Mutating a minibinder against a bacterial GatB/YqeY domain-containing protein

Target sequence: MIFDDLKKANIEAMKAHDQNARGVYSVLINKCMLKSVELKTQNASLTDGDTLVLINKTIKELDEEYETYKKAGREEQASVIAYQKGLLEKYLPKLMSEEEIESEITKLDDKSLKNVMIHFKTNFQGKCDMKLVSQVAKKFN

Starting binder: MSILEQFARLYRRVLKSGDLAKRLELGRRQFRRIRRRNFRDGGEYTEEQAEYEDAFFSNALFLARREQARRLARRLKKRRRRRRR

Predicted complex (target, then binder):
Amino acid sequence: MIFDDLKKANIEAMKAHDQNARGVYSVLINKCMLKSVELKTQNASLTDGDTLVLINKTIKELDEEYETYKKAGREEQASVIAYQKGLLEKYLPKLMSEEEIESEITKLDDKSLKNVMIHFKTNFQGKCDMKLVSQVAKKFN
Amino acid sequence: MSILEQFARLYRRVLKSGDLAKRLELGRRQFRRIRRRNFRDGGEYTEEQAEYEDAFFSNALFLARREQARRLARRLKKRRRRRRR
């Protein structure tokens, strides 16, 4: 799970004395912990999809800070933010290419548009562009 | 209530409090109380608990950095309006 990978990365950052890495990993760990408690009240568990949503939210926050510090001429502070963003981007899946989407559709017995969209929405949430999935799926109809 | 749930409730309460210094001091005191209570009840201080405490302080610092950036952005905007007048 990505949440477990974040915990491991934070431990490694502690050992390396990398306070900037610890800072961003710890923020994600806190966000995931709060989400896990929320999901538990719904008899649900934290998923990689949930963690990816939180990572993307954090990246957006970092982008806002980055632009502000750049506009202020605070290059050192902007550099730290860019470093932290880069660490989180490593956890983002590459969005599935057209070829990868075709490969997955080919594996399906039912290649109807409805079934393809349900399959990707259910099994590849946050890992594909659903517009691209729809475009590719039309090749099989 | 699990130790994770106790930390989550503390985080929500502290995130509503005033400035960074008060957030950090409140967190430091509450984590001491949770630790003392846990040891009195025969519990152990685990690595998971240490990670959640560390995550609390890092999240508070992250929010403080965002606040500083917002204050800076407002100052820059104010300076541009004055020069254009």

All structures and outcomes described here are model predictions, and none comes from an experiment.

1. Is binding predicted to survive Y52F intact? Yes, it is about the same. In the binder's third helix, Y52 rests against the target's I29 and M33. Phenylalanine keeps the ring without the hydroxyl, and lies against M33 and L34 instead. Elsewhere, the binder's E51 meets target K7, while its Y11 leaves M33. Either ring seems to suit this hydrophobic patch in this pose, and the starting design remains the baseline.

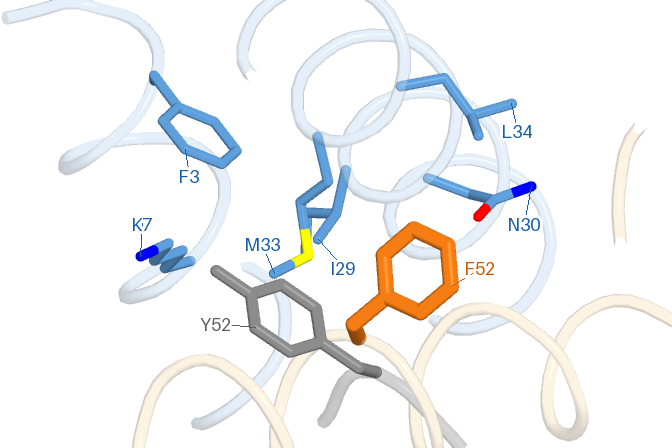
Y52F near the target's I29, M33 and L34, with the old side chain in gray, the new one in orange and target residues in blue. Throughout, dashed lines are the polar contacts of just the one model drawn; the text goes by what most predictions agree on, which may be fewer bonds.

2. Is predicted binding gained or reduced with R65I? Reduced. The binder's R65, farther along the third helix, forms a salt bridge with target E65, hydrogen bonds to Q84 and lies against Y69 and I81. The mutant has no reliable pose, so its contacts are unknown. Isoleucine is short and nonpolar, and its inability to supply the charge or the hydrogen bond is a likely cause. R65 stays.

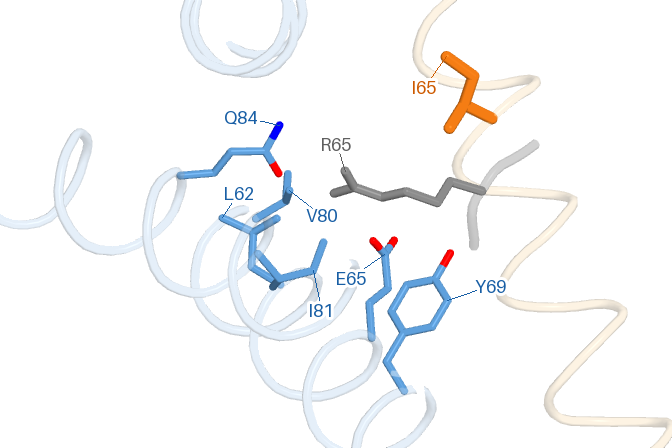
R65I with the target's E65, Y69, I81 and Q84.

3. Is the R83P mutant expected to bind the target worse? No, about equally. Position 83 lies in the binder's arginine-rich tail, past the end of the third helix. Neither arginine nor proline makes lasting contact with the target there, which fits the lack of change. The mutation is not adopted.

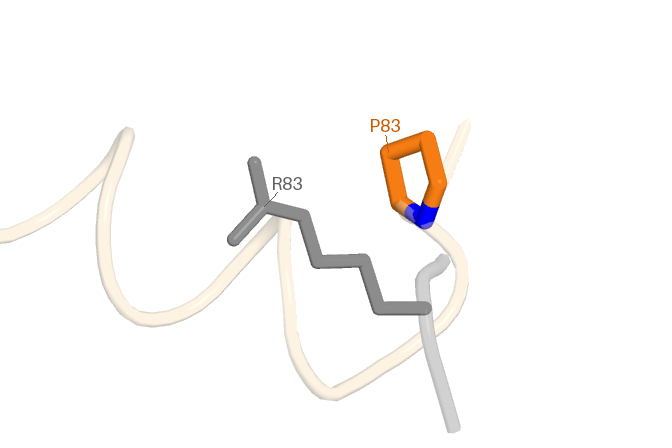
R83P, with the old binder superimposed on the new pose and no target residue near enough to draw.

4. What does E51L do to modelled binding? It improves it. In the binder's third helix, E51 only grazes the target's K7 and I11. Leucine settles against K7 and N10, and the binder's nearby D54 gains contact with M14. A lysine might seem a natural partner for glutamate, but its long hydrocarbon stem also offers a nonpolar surface, which leucine probably uses to better effect. E51L joins the baseline.

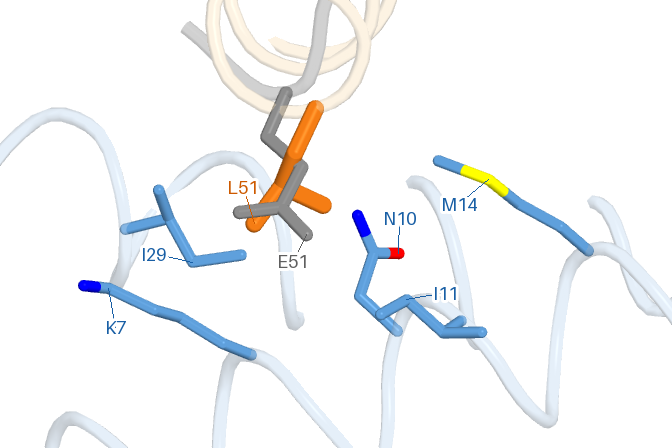
E51L with the target's K7, N10, I11 and M14.

5. Does predicted binding come through R12A intact? Yes, essentially unchanged. R12, in the binder's first helix, leans on target L34, which the much shorter alanine hardly reaches. Meanwhile, the binder's A8 picks up contact with M33. The arginine's packing appears to be either minor or easily made up for. The baseline keeps R12.

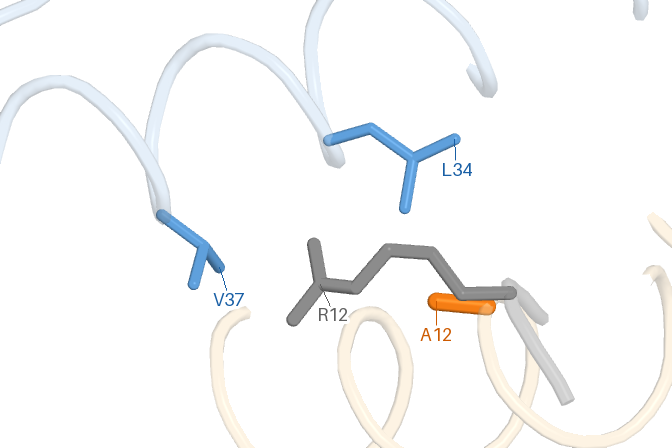
R12A beside the target's L34 and V37.

6. Is computed binding gained or reduced with L72R? Greatly reduced. Toward the far end of the binder's third helix, L72 nestles among the target's T68, Y69, A72 and R74. With arginine, the complex cannot be placed with confidence. A long, positively charged side chain is probably a poor fit for this largely uncharged patch, especially with the target's own R74 at its edge. L72 is retained.

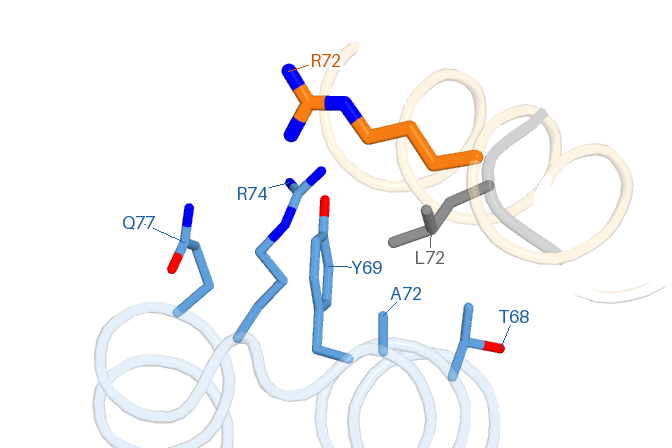
L72R, with the mutant overlaid on the earlier design's pose, among the target's T68, Y69, A72 and R74.

7. Is R65I expected to bind worse when the baseline carries E51L? Yes, worse. The binder's R65 still pairs with target E65, hydrogen bonds to Q84 and touches Y69 and I81, and the isoleucine mutant again yields no dependable pose. The improvement at position 51 does not seem to make these polar interactions dispensable. The arginine stays.

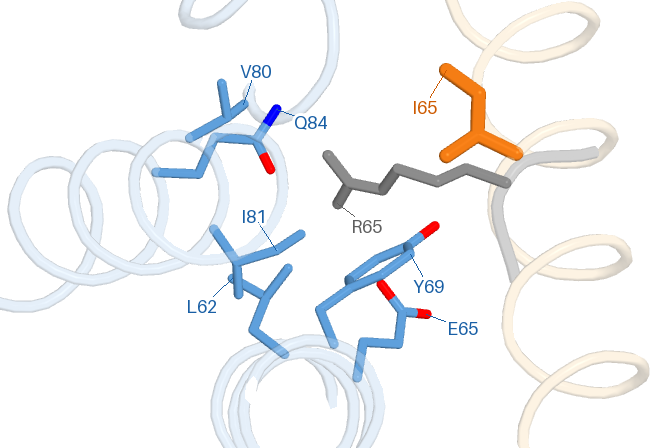
R65I alongside the target's E65, Y69, I81 and Q84.

8. How does F62Y affect predicted binding? It improves it. Midway along the binder's third helix, F62 sits against the target's V27 and L62, and tyrosine keeps the same partners. Elsewhere, the binder's R12 leaves target L34, and its R65 draws away from Y69 and I81. The added hydroxyl may suit the polar surroundings of this hydrophobic spot, but no new hydrogen bond appears, and the contacts do not explain the gain. F62Y is carried forward.

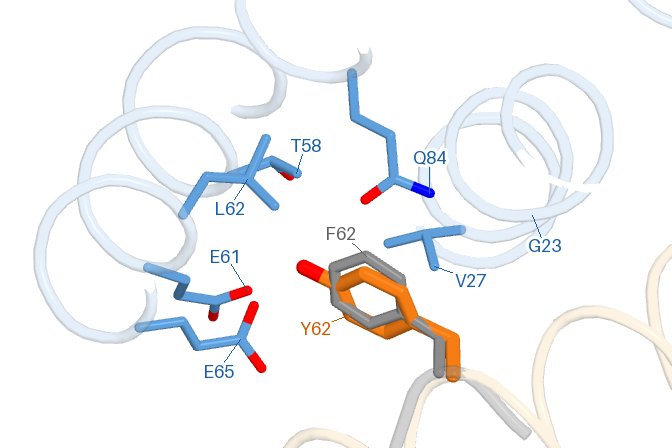
F62Y with the target's V27, L62 and surrounding residues.

9. Is binding expected to survive N59L intact? Yes, and it improves. N59, in the binder's third helix, lies against target V27 and N30 and has a backbone hydrogen bond with S26. Leucine preserves all of this and also presses against S26. The interface shifts around it: the binder's E5 reaches target K40, A8 reaches M33 and S58 reaches R22, while L4 and A8 leave V37 and A55 leaves I29. A backbone bond does not need asparagine's amide, so a nonpolar side chain of similar size can plausibly improve the packing at little cost. N59L enters the baseline.

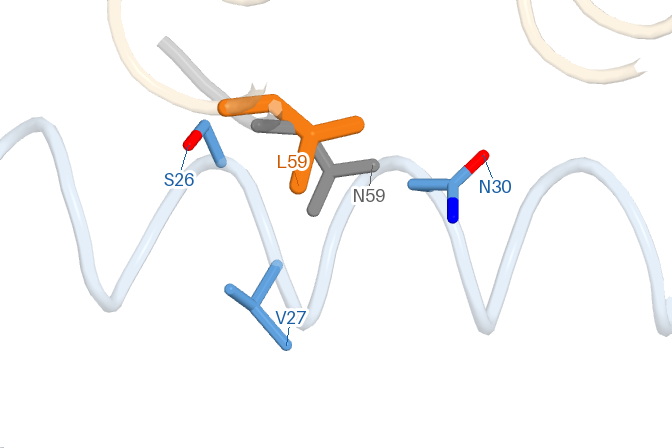
N59L with the target's S26, V27 and N30.

10. Is predicted binding gained or reduced with Y52F on the E51L/N59L/F62Y baseline? Reduced. The binder's Y52 now hydrogen bonds to target K7 and lies against it, as well as against I29 and M33. Phenylalanine holds on to I29 and M33 but loses K7. The binder's L59 also loses its packing against S26, though A8 regains V37. The hydroxyl had no such bond in the starting design, which probably explains why removing it was harmless then and is costly now. Y52 stays.

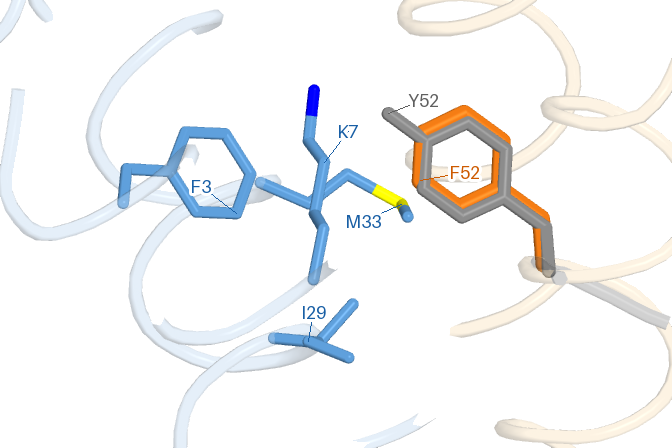
Y52F with the target's K7, I29 and M33.

11. Is R83P expected to bind worse on this same baseline? No, better. As before, neither residue at this position in the binder's tail has a stable contact with the target. The binder's R75 is no longer close to target R74, which may ease repulsion between like charges. That is an indirect and uncertain explanation, particularly as the same mutation made no difference in the starting design. R83P is added to the baseline.

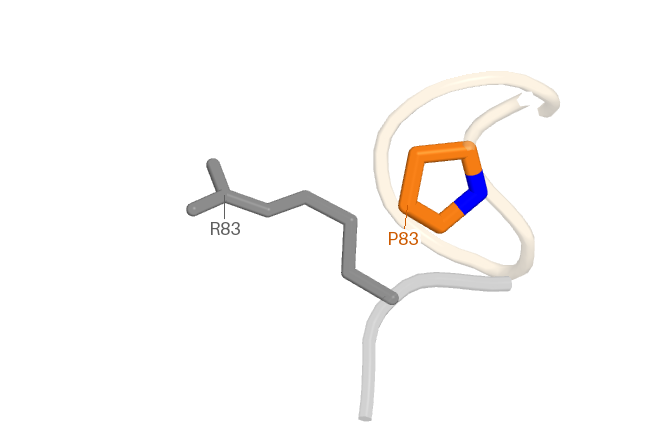
R83P, showing the old binder aligned to the new pose, with no target residue within drawing range.

12. What happens to modelled binding with Y52F once R83P is in place? It is greatly impaired. Phenylalanine again keeps the target's I29 and M33 while giving up both the hydrogen bond and the packing with K7. The binder's L4 also leaves target F3, E5 stops packing against K40, and L59 loses its backbone bond with S26. New contacts from the binder's F7 to M33, L51 to I29 and R66 to E65 do not compensate. The link to K7 may help hold both helices in position. The baseline keeps its tyrosine.

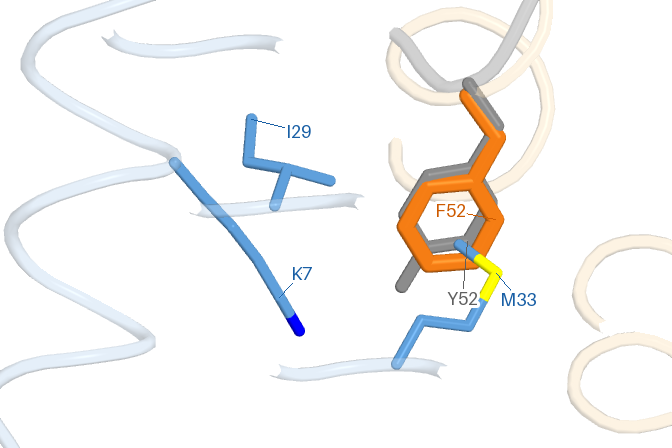
Y52F beside the target's K7, I29 and M33.

13. Does predicted binding survive F7Y intact? No, it weakens sharply. F7, in the binder's first helix, only brushes target M33, and tyrosine does the same. The losses come elsewhere: the binder's L4 leaves target F3, and L59 loses both its packing and its backbone bond with S26. The hydroxyl might disturb how the binder's helices sit together, but the contacts at position 7 do not account for so large a drop. F7 is kept.

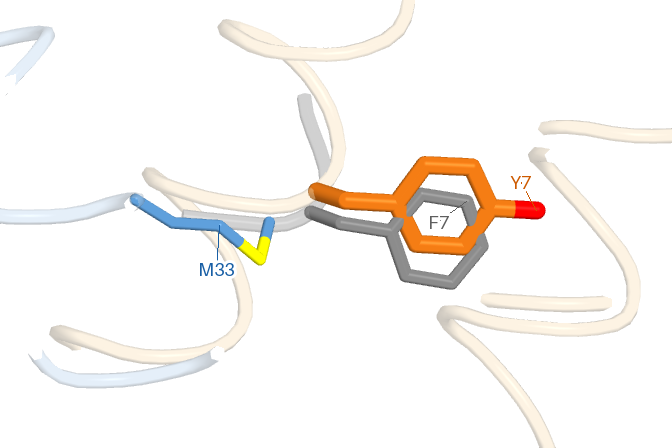
F7Y next to the target's M33.

14. Is computed binding gained or reduced with R85Q? Neither; it is about the same. This is the binder's last residue, and it makes no persistent contact with the target as arginine or glutamine. The binder's R66 loses its salt bridge with target E61, and R75 comes close to target R74 again. Since the prediction hardly moves, neither feature appears decisive here, which is further reason to be cautious about the explanation for R83P. The baseline is unchanged.

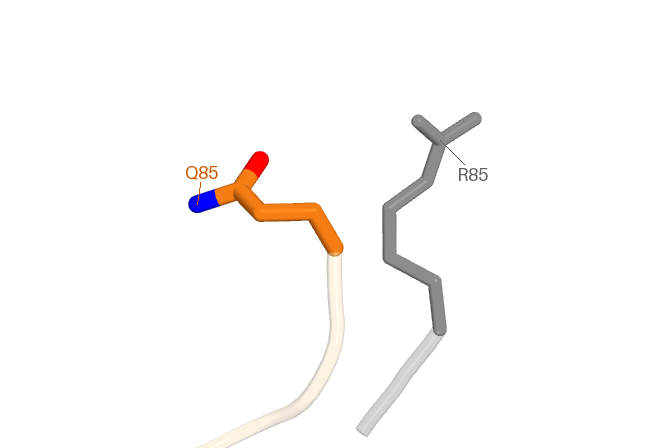
R85Q, with no target residue close enough to be shown.

15. Is the E47I mutant predicted to bind the target worse? Yes, much worse. E47, near the start of the binder's third helix, makes only glancing contact with target I11, and isoleucine does no more. The backbone bond with target S26 passes from the binder's L59 to A55, and R75 approaches target R74. The mutation removes a charge without gaining real packing, and its branched side chain may unsettle the helix, though the size of the loss is not evident from the contacts. E47 stays.

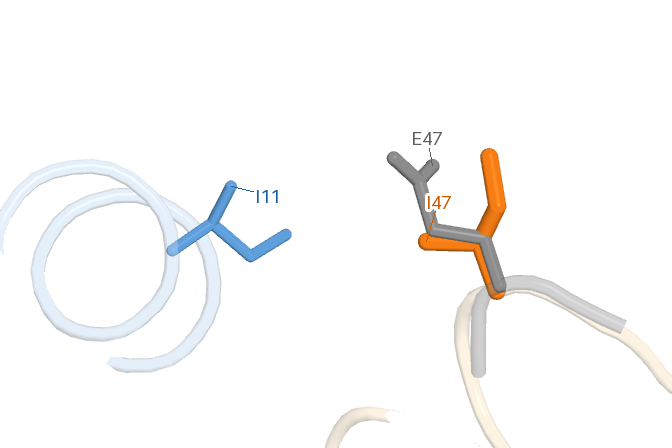
E47I near the target's I11.

16. What is the predicted effect of Y52K on binding? It is severely impaired. Lysine makes no lasting contact where the binder's Y52 hydrogen bonded to target K7 and lay against K7, I29 and M33. The binder's L4 also leaves F3, and E5 loses its packing and salt bridge with K40. In return, L51 reaches target I11, and R65 gains packing and a backbone hydrogen bond with Y69. Lysine lacks a ring to cover the hydrophobic patch and would bring a positive charge toward K7, both likely reasons for the drop. Y52 remains.

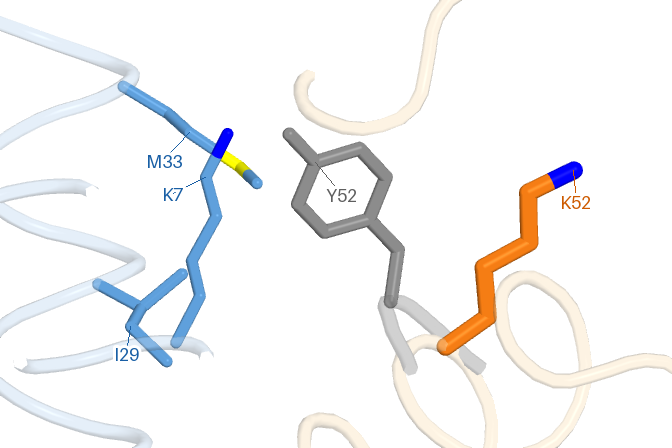
Y52K with the target's K7, I29 and M33.

The best design overall is E51L/N59L/F62Y/R83P. It has a confidently modelled interface and is predicted to bind far better than the starting binder.

Final binder: MSILEQFARLYRRVLKSGDLAKRLELGRRQFRRIRRRNFRDGGEYTEEQALYEDAFFSLALYLARREQARRLARRLKKRRRRPRR

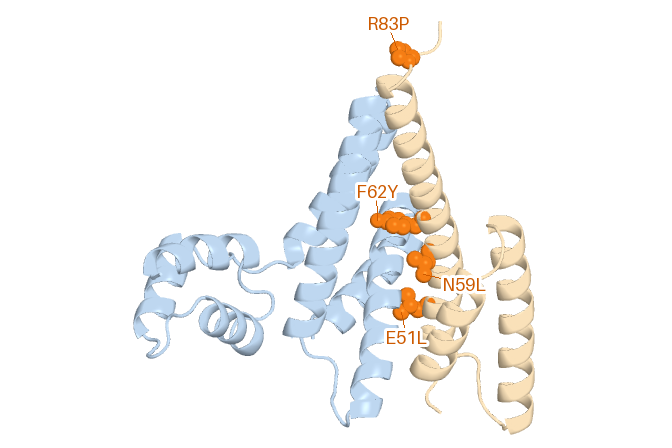
The whole final complex, with the target in pale blue, the binder in pale orange and the side chains that differ from the start as orange spheres.

What does this target want from a binder? The predictions favor a long helix, here the binder's third, that combines nonpolar packing with a few well-placed polar groups. On the binder, they favor leucine at 51 against target K7 and N10, leucine at 59 against S26, V27 and N30, and tyrosine at 62 against G23, V24, V27 and L62. Position 52 is best served by tyrosine, whose ring covers target I29 and M33 and whose hydroxyl appears to matter once it bonds to K7. Farther along, they favor arginine at 65 for target E65 and Q84, and leucine at 72 for T68, Y69 and A72.

The binder's first helix adds packing around target M33 through L4, A8 and Y11, and its E5 and third-helix D54 form salt bridges with target K40 and R22, though none of these positions was varied. Proline at binder position 83 is favored in the improved design for unclear reasons, while 12 and 85 tolerate the substitutions tried.

The predictions argue against isoleucine at binder position 65, a positive charge at 52 or 72, and removing the hydroxyl of Y52 once it engages the target. They also disfavor F7Y and E47I, so a residue that hardly touches the target should not be assumed free to change.